The target is an RNA pyrophosphohydrolase from Alphaproteobacteria: MMTDQSATDQFAGLPYRPCVGVMLVNAHGRVFVGQRIDSRERALRGEASTGEGDAWQMPQGGIDDGEELRPAALRELYEETGITAELVQVLAESREEYFYDLPPELIGKLWKGRYRGQRQKWLLIRFNGEDSQVDLNVHNPAEFAEWKWVDPELLPELIVPFKRRVYRQVLEEFRTLI

The starting design is a 67-residue minibinder: MSEEERRRRERRLLIRRQLERALEEILEELKSSGGSPEEYSFLREIYIEFEPDIVEELLKEEEEEER

Modelled complex:
Amino acid sequence: MMTDQSATDQFAGLPYRPCVGVMLVNAHGRVFVGQRIDSRERALRGEASTGEGDAWQMPQGGIDDGEELRPAALRELYEETGITAELVQVLAESREEYFYDLPPELIGKLWKGRYRGQRQKWLLIRFNGEDSQVDLNVHNPAEFAEWKWVDPELLPELIVPFKRRVYRQVLEEFRTLI
Amino acid sequence: MSEEERRRRERRLLIRRQLERALEEILEELKSSGGSPEEYSFLREIYIEFEPDIVEELLKEEEEEER
Repeated sequence: MMTDQSATDQFAGLPYRPCVGVMLVNAHGRVFVGQRIDSRERALRGEASTGEGDAWQMPQGGIDDGEELRPAALRELYEETGITAELVQVLAESREEYFYDLPPELIGKLWKGRYRGQRQKWLLIRFNGEDSQVDLNVHNPAEFAEWKWVDPELLPELIVPFKRRVYRQVLEEFRTLI
Repeated sequence: MSEEERRRRERRLLIRRQLERALEEILEELKSSGGSPEEYSFLREIYIEFEPDIVEELLKEEEEEER
């Protein structure tokens, strides 16, 4: 107990890495998810826990220094899916920020000890194009190996457990706007 | 594939290997301290989720230092 508290205090001053996520919806109210290439490869090698080989997630990534929220979201969307800004309409930005905290054991070794976790804002974006305009290979390396449209209510069941709470909260915030 | 794209891919692989070694060191230290299999599995799960973001950020830093 005291050991956990002491380790947490050790990193209390570290910032969160700023990130953006995209809930991309189509005209039928379905949400874009992709299966990450590295996660699937690791599952095939037996390094992942049960269920991690099928993890599907919405597009997300870091916000560059000096980059505004909406440009960052559109850049990440393009890089991960090939969908260009003229094919979409931003419907909303989340009012809430969402946080993923790293376990203390990882902070000192990952990101050179720079961040305690990730701080995310989310955008709800409508896709106005055709499915054939999705291209997972416009950016190298590709983020996703496969993609699909899913019922938004299934998102918590498709994401790895660690991200499930945030996914539920993001869905709750955007549900009436889908 | 362009020469730049090939070099970036090679750098990503090297960065990933360094991170994997660091993770294994963390897990070995935890085992030596009496850590549980559940703790190992949890740390590995978190690592897998963040590893691509970390690799890309470290690669970006290397490229900024070269400018």

The target site combines nonpolar residues, including Pro103, Leu106, Leu110, Trp111 and Phe162, with charged ones such as Arg17, Arg36, Glu105 and Lys163. The binder meets it mainly through helix 2. All structures and binding effects here are computed, not measured.

## Trial 1

What does Arg16Tyr/Glu20Gln/Leu43Phe/Glu45Arg do to the starting design?

It is predicted to impair binding greatly. Binder Arg16 and Glu20 originally form salt bridges with target Asp38 and Arg42, while binder Leu43 rests against target Pro103, Glu105 and Leu106. Losing both charge pairs may contribute, but the variant cannot be placed reliably. The starting design remains the current lead.

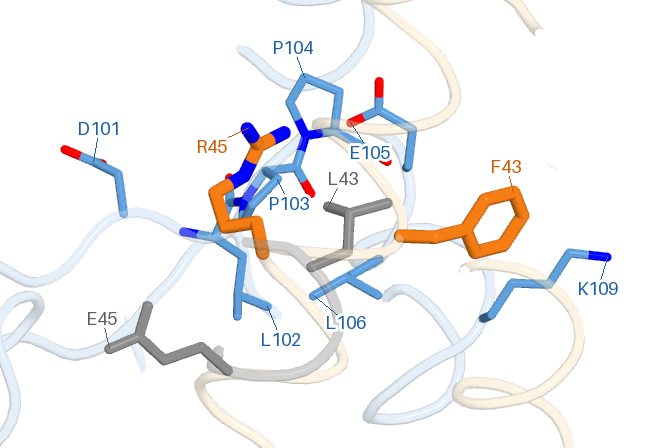
Leu43Phe and Glu45Arg are overlaid on the earlier pose near target Pro103 and Leu106, with old side chains gray, new ones orange and target residues blue. Throughout, dashed lines are the polar contacts of just the one model drawn; only those that persist from model to model count as bonds in the text.

## Trial 2

How does Leu43Glu/Ile48Thr/Glu49Val/Glu61Tyr fare?

Predicted binding is severely impaired. In the current lead, binder Glu49 pairs with target Arg36 and Lys163, and binder Glu61 with target Lys112 and Arg114. The new pose is uncertain, but removing these acids while charging a packing residue, binder Leu43, could be costly.

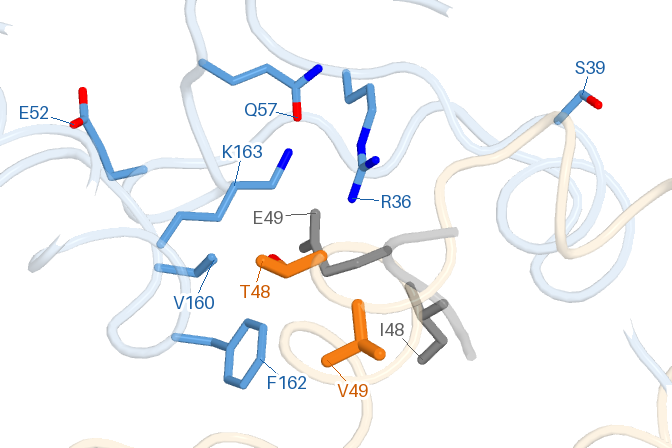
Glu49Val and Ile48Thr are shown with target Arg36, Val160 and Lys163.

## Trial 3

What follows from Ile26Lys/Arg44Lys/Glu45Leu/Glu51Lys?

This set is predicted to impair binding sharply. Binder Ile26 ordinarily lies against target Glu105 and Lys109, and binder Glu51 pairs with target Arg42. Lysines could be repelled by those basic neighbors, though no dependable structure confirms it.

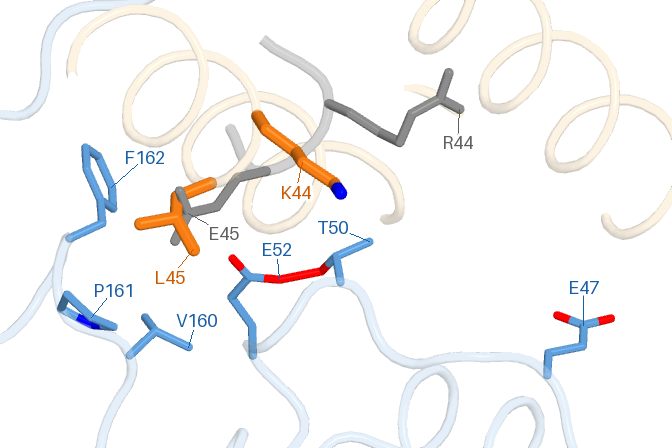
Glu45Leu and Arg44Lys appear with target Glu47, Glu52 and Phe162.

## Trial 4

What is the effect of Asp53Gln/Lys60Ala?

The pair is predicted to impair binding. Binder Asp53 starts with a salt bridge to target Arg17 and a hydrogen bond to target Gln118, while binder Lys60 pairs with target Asp64. Neutralizing both plausibly costs attraction, although the new contacts are unresolved.

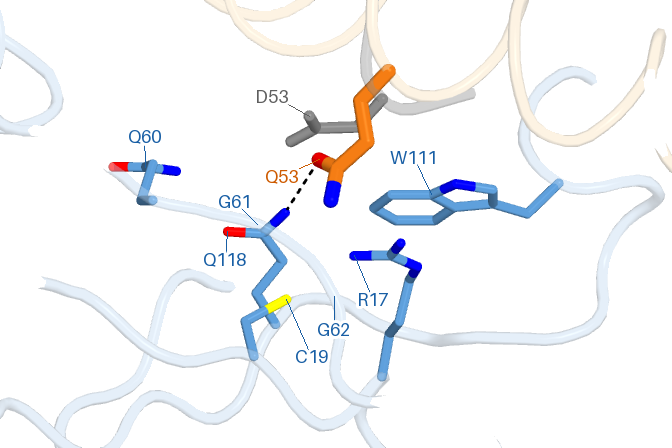
Asp53Gln is shown with target Arg17, Trp111 and Gln118.

## Trial 5

How does Leu19Ala/Glu45Leu/Tyr47Gln/Glu61Ala compare with the current lead?

It is predicted to impair binding greatly. The binder gives up the Tyr47 ring that meets target Leu110 and the Glu61 charge that attracts target Lys112 and Arg114. Either loss could matter, but no reliable pose emerges.

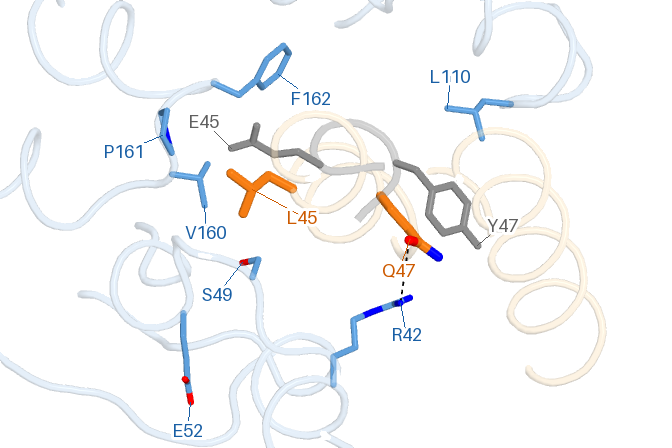
Glu45Leu and Tyr47Gln appear with target Glu52, Leu110 and Phe162.

## Trial 6

What happens with Glu39Tyr/Ile54Val?

The pair is predicted to improve binding. Binder Glu39 has no lasting partner, whereas Tyr39 lies against target Glu105 and hydrogen-bonds to it. The smaller binder Val54 retains contact with target Leu110 and Trp111, and binder Glu57 now leans on that tryptophan too. Tyrosine probably suits an acidic neighbor better than glutamate does, though neither replacement is tested alone. Both enter the current lead.

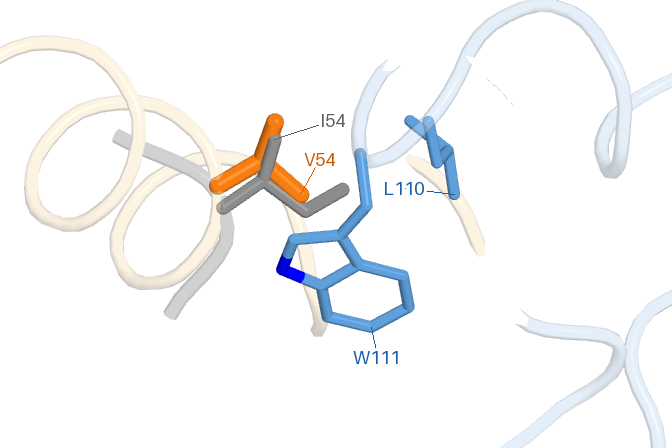
Ile54Val is shown beside target Leu110 and Trp111.

## Trial 7

What comes of Ile46Met/Phe50Tyr/Glu57Ser/Leu58Ser?

Predicted binding is essentially unchanged, so the current lead stays. Binder Met46 keeps isoleucine's contacts with target Pro103, Leu106 and Phe162, and binder Tyr50 adds target Leu110 to the ring's neighbors. The serines lose a salt bridge to target Arg17 and packing against target Lys112. Gains and losses may cancel.

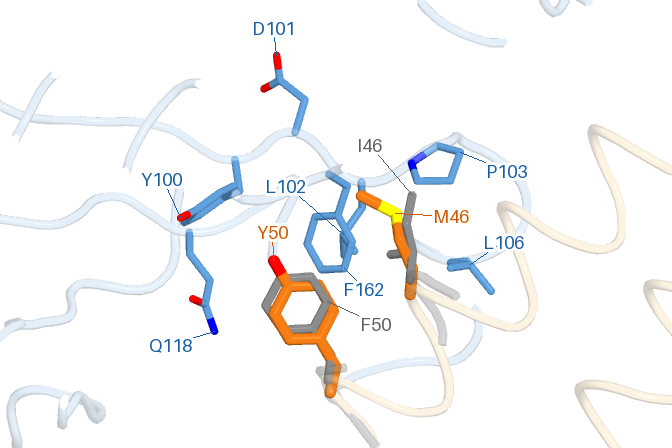
Phe50Tyr and Ile46Met appear among target Leu102, Pro103, Leu106 and Phe162.

## Trial 8

How does the design respond to Ala22Tyr/Asp53Tyr/Val54Tyr/Glu57Met?

These replacements are predicted to impair binding severely. Binder Asp53, paired with target Arg36 in the current lead, becomes a tyrosine that hydrogen-bonds to target Gln57 and Glu143. Binder Met57 loses the salt bridge to target Arg17, and binder Tyr22 leaves target Lys109. Although binder Tyr54 adds contact with target Lys112, the bulky rings apparently cannot make up for the lost interactions.

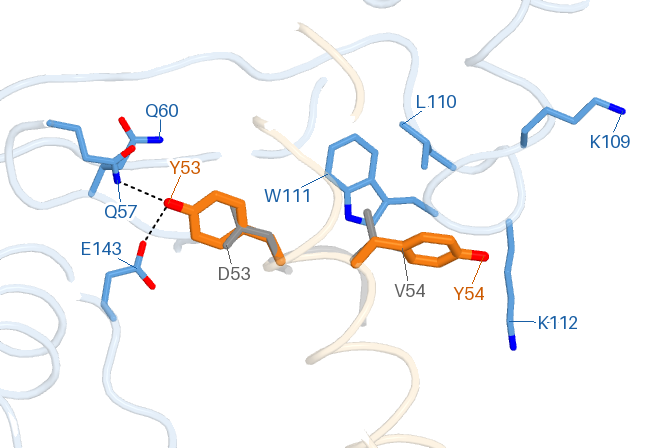
Asp53Tyr and Val54Tyr are shown with target Gln57, Trp111, Lys112 and Glu143.

## Trial 9

What does Ser41Ala/Glu45Ala do?

It leaves predicted binding about the same and is not kept. Neither original side chain holds the target steadily in the current lead, and binder Ala45 only grazes target Phe162, so there is probably little to lose.

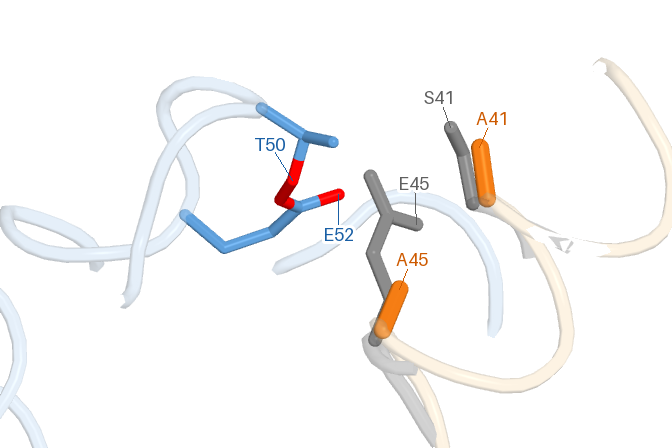
Glu45Ala and Ser41Ala appear with target Thr50 and Glu52.

## Trial 10

How does Tyr39Leu/Glu56Arg fare?

Modelled binding is greatly impaired. Leucine cannot reproduce binder Tyr39's hydrogen bond to target Glu105, and arginine reverses the charge of binder Glu56, which touches target Pro141. Without a trustworthy pose, the cause stays open.

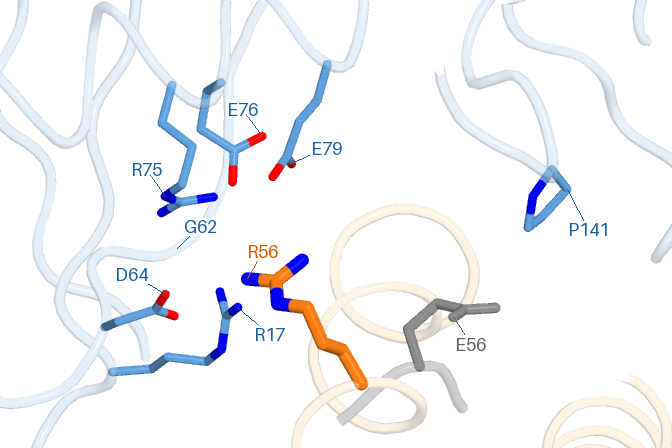
Glu56Arg is shown with target Arg17, Asp64 and Pro141.

## Trial 11

What results from Leu19Tyr/Glu57Asp?

Predicted binding holds level, and the current lead stands. Binder Leu19 only brushes target Lys109, whereas tyrosine hydrogen-bonds to that residue's backbone and meets target Leu110, without evident benefit. Binder Asp57 preserves glutamate's contacts with target Arg17 and Trp111, suggesting that either acid serves.

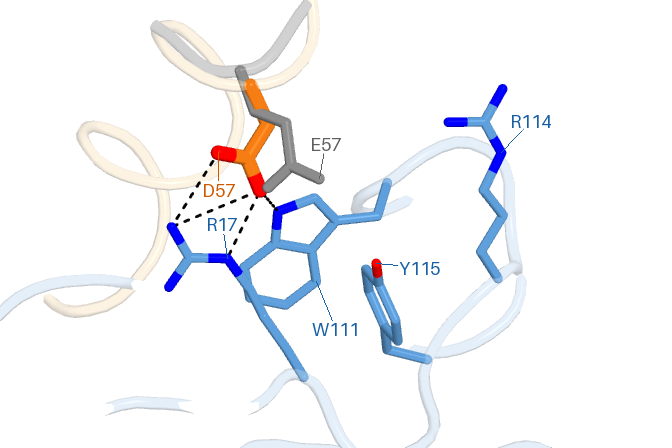
Glu57Asp appears beside target Arg17 and Trp111.

## Trial 12

What is the effect of Ile48Tyr/Glu49Asp/Asp53Met/Glu57Asp?

The set is predicted to improve binding. Binder Met53 trades aspartate's salt bridge with target Arg36 for packing against target Cys19, Gly61, Gly62, Trp111 and Gln118, a surface that may suit a flexible nonpolar chain. Where binder Ile48 only skims target Arg36, the tyrosine makes a backbone hydrogen bond to it and rests against target Arg42. The shorter binder Asp49 and Asp57 retain their salt bridges. Credit cannot be assigned singly, and all four join the current lead.

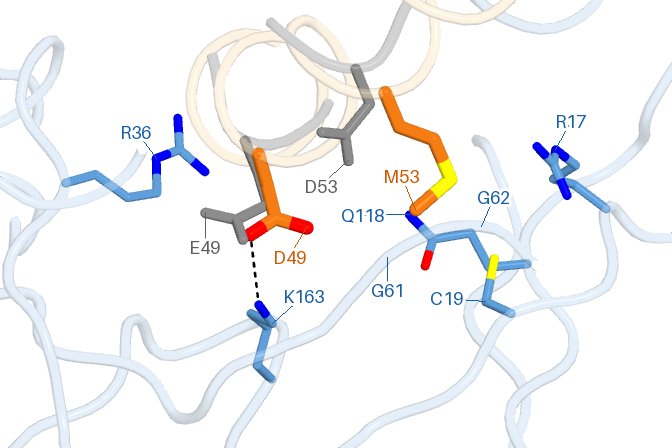
Glu49Asp and Asp53Met are shown with target Cys19, Arg36, Gln118 and Lys163.

## Trial 13

What happens with Glu45Tyr/Phe50Leu?

The pair is predicted to impair binding sharply. Binder Phe50 now nestles among target Tyr100, Leu102, Trp111, Gly117, Gln118 and Phe162, while binder Glu45 lies along target Val160, Pro161 and Phe162. Leucine may underfill the aromatic pocket, or tyrosine may crowd its neighbors; the variant's placement is too uncertain to tell.

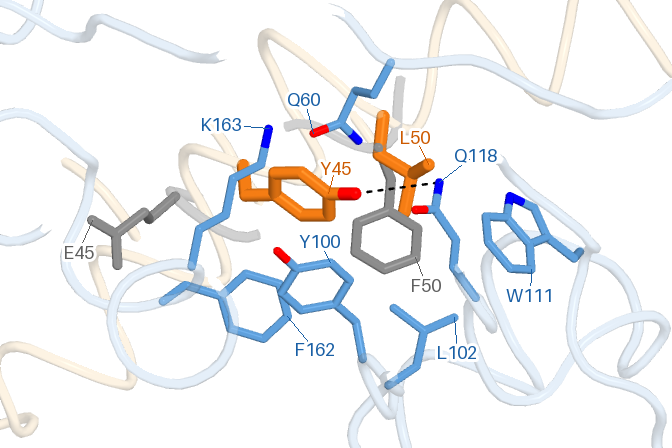
Phe50Leu and Glu45Tyr appear with target Tyr100, Trp111 and Phe162.

## Trial 14

How does Ala22Phe/Leu43Lys/Tyr47His/Phe50Pro compare?

It is predicted to impair binding greatly, leaving no well-defined pose. Proline removes binder Phe50's pocket-filling ring and may distort helix 2, while lysine puts charge where binder Leu43 meets nonpolar target Pro103 and Leu106. Either could contribute.

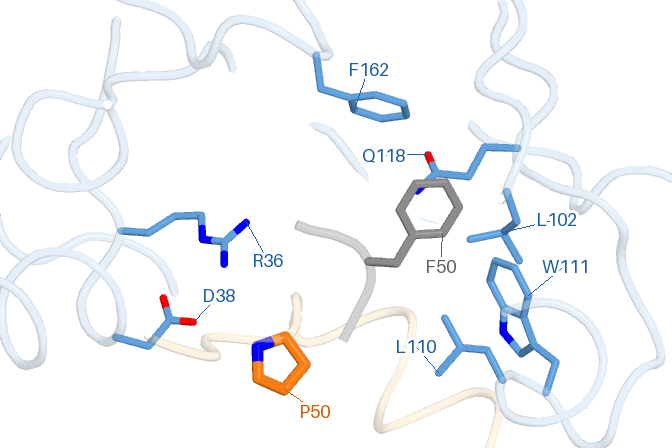
Phe50Pro is overlaid on the earlier pose among target Leu102, Trp111 and Phe162.

## Trial 15

What follows from Leu43Val/Ile46Val/Glu61Asp/Glu62Ile?

Predicted binding hardly moves, and the set is not adopted. Both valines preserve packing against target Pro103 and Leu106, suggesting that this patch accepts smaller nonpolar groups. Binder Asp61 keeps the salt bridge to target Arg114 but loses target Lys112, and binder position 62 still has no steady partner.

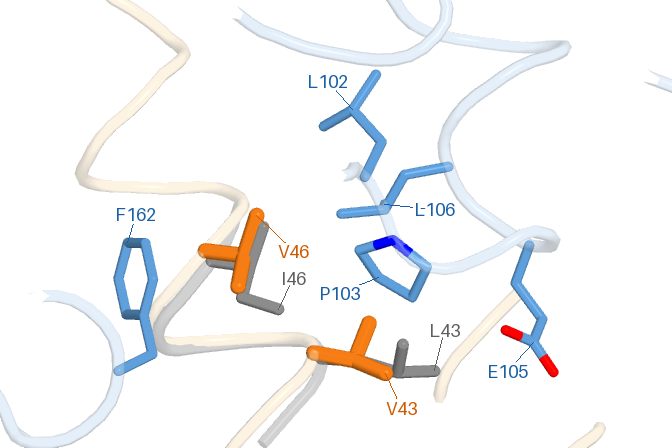
Ile46Val and Leu43Val are shown with target Pro103, Leu106 and Phe162.

## Trial 16

What does Ile26Phe/Tyr39Arg/Tyr48Glu/Asp49Thr do?

It is predicted to impair binding. Binder Thr49 loses the salt bridges to target Arg36 and Lys163, and binder Glu48 lacks tyrosine's packing against target Arg42. A new salt bridge from binder Arg39 to target Glu105 apparently does not compensate, while binder Phe26 keeps isoleucine's partners.

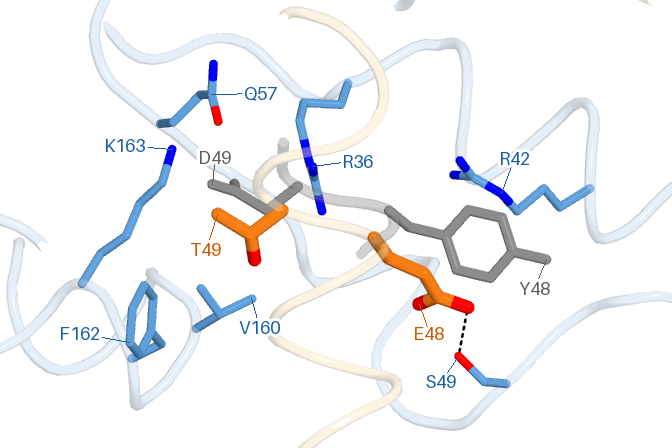
Asp49Thr and Tyr48Glu appear with target Arg36, Arg42, Ser49 and Lys163.

## Trial 17

How does Leu19Phe/Tyr48Trp fare?

The pair is predicted to impair binding. Binder Trp48 keeps tyrosine's contacts with target Arg36 and Arg42, and binder Phe19 remains peripheral. However, binder Asp49 loses its backbone hydrogen bond to target Arg36, and packing against target Lys109 and Pro161 diminishes. The larger rings may shift the binder.

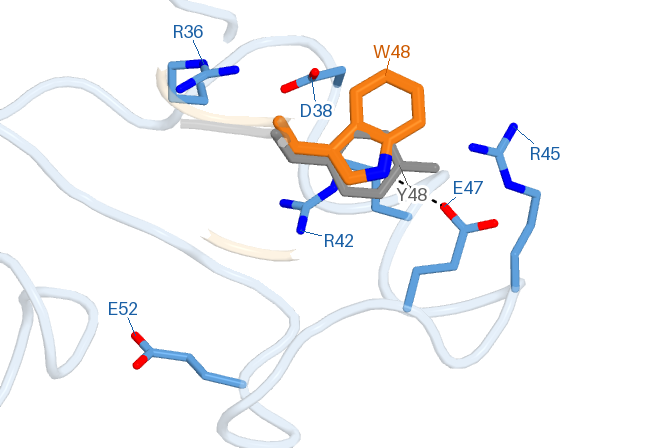
Tyr48Trp is shown beside target Arg36, Asp38 and Arg42.

## What the predictions favor

The best design carries Glu39Tyr/Ile48Tyr/Glu49Asp/Asp53Met/Ile54Val/Glu57Asp, which together are predicted to improve binding greatly over the start: MSEEERRRRERRLLIRRQLERALEEILEELKSSGGSPEYYSFLREIYYDFEPMVVEDLLKEEEEEER

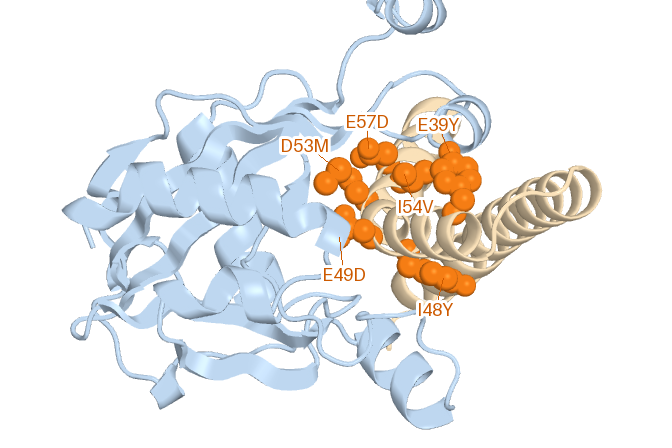
The whole complex shows the target in pale blue and the binder in pale orange, with replaced side chains as orange spheres.

Because replacements come in groups, preferences at single positions are inferences. The predictions favor a binder core with an aromatic ring at 50, methionine at 53 and modest nonpolar side chains at 43, 46 and 54, covering target Pro103, Leu106, Trp111 and Phe162. Around it, they favor binder tyrosines at 39 and 48, and acids at binder positions 49, 57 and 61 facing the target's arginines and lysines.

They generally disfavor designs that remove those acids, although serine at binder position 57 is tolerated in one combination. They also disfavor binders with charge at 43, leucine or proline at 50, tyrosines at both 53 and 54, or tryptophan at 48 alongside phenylalanine at 19.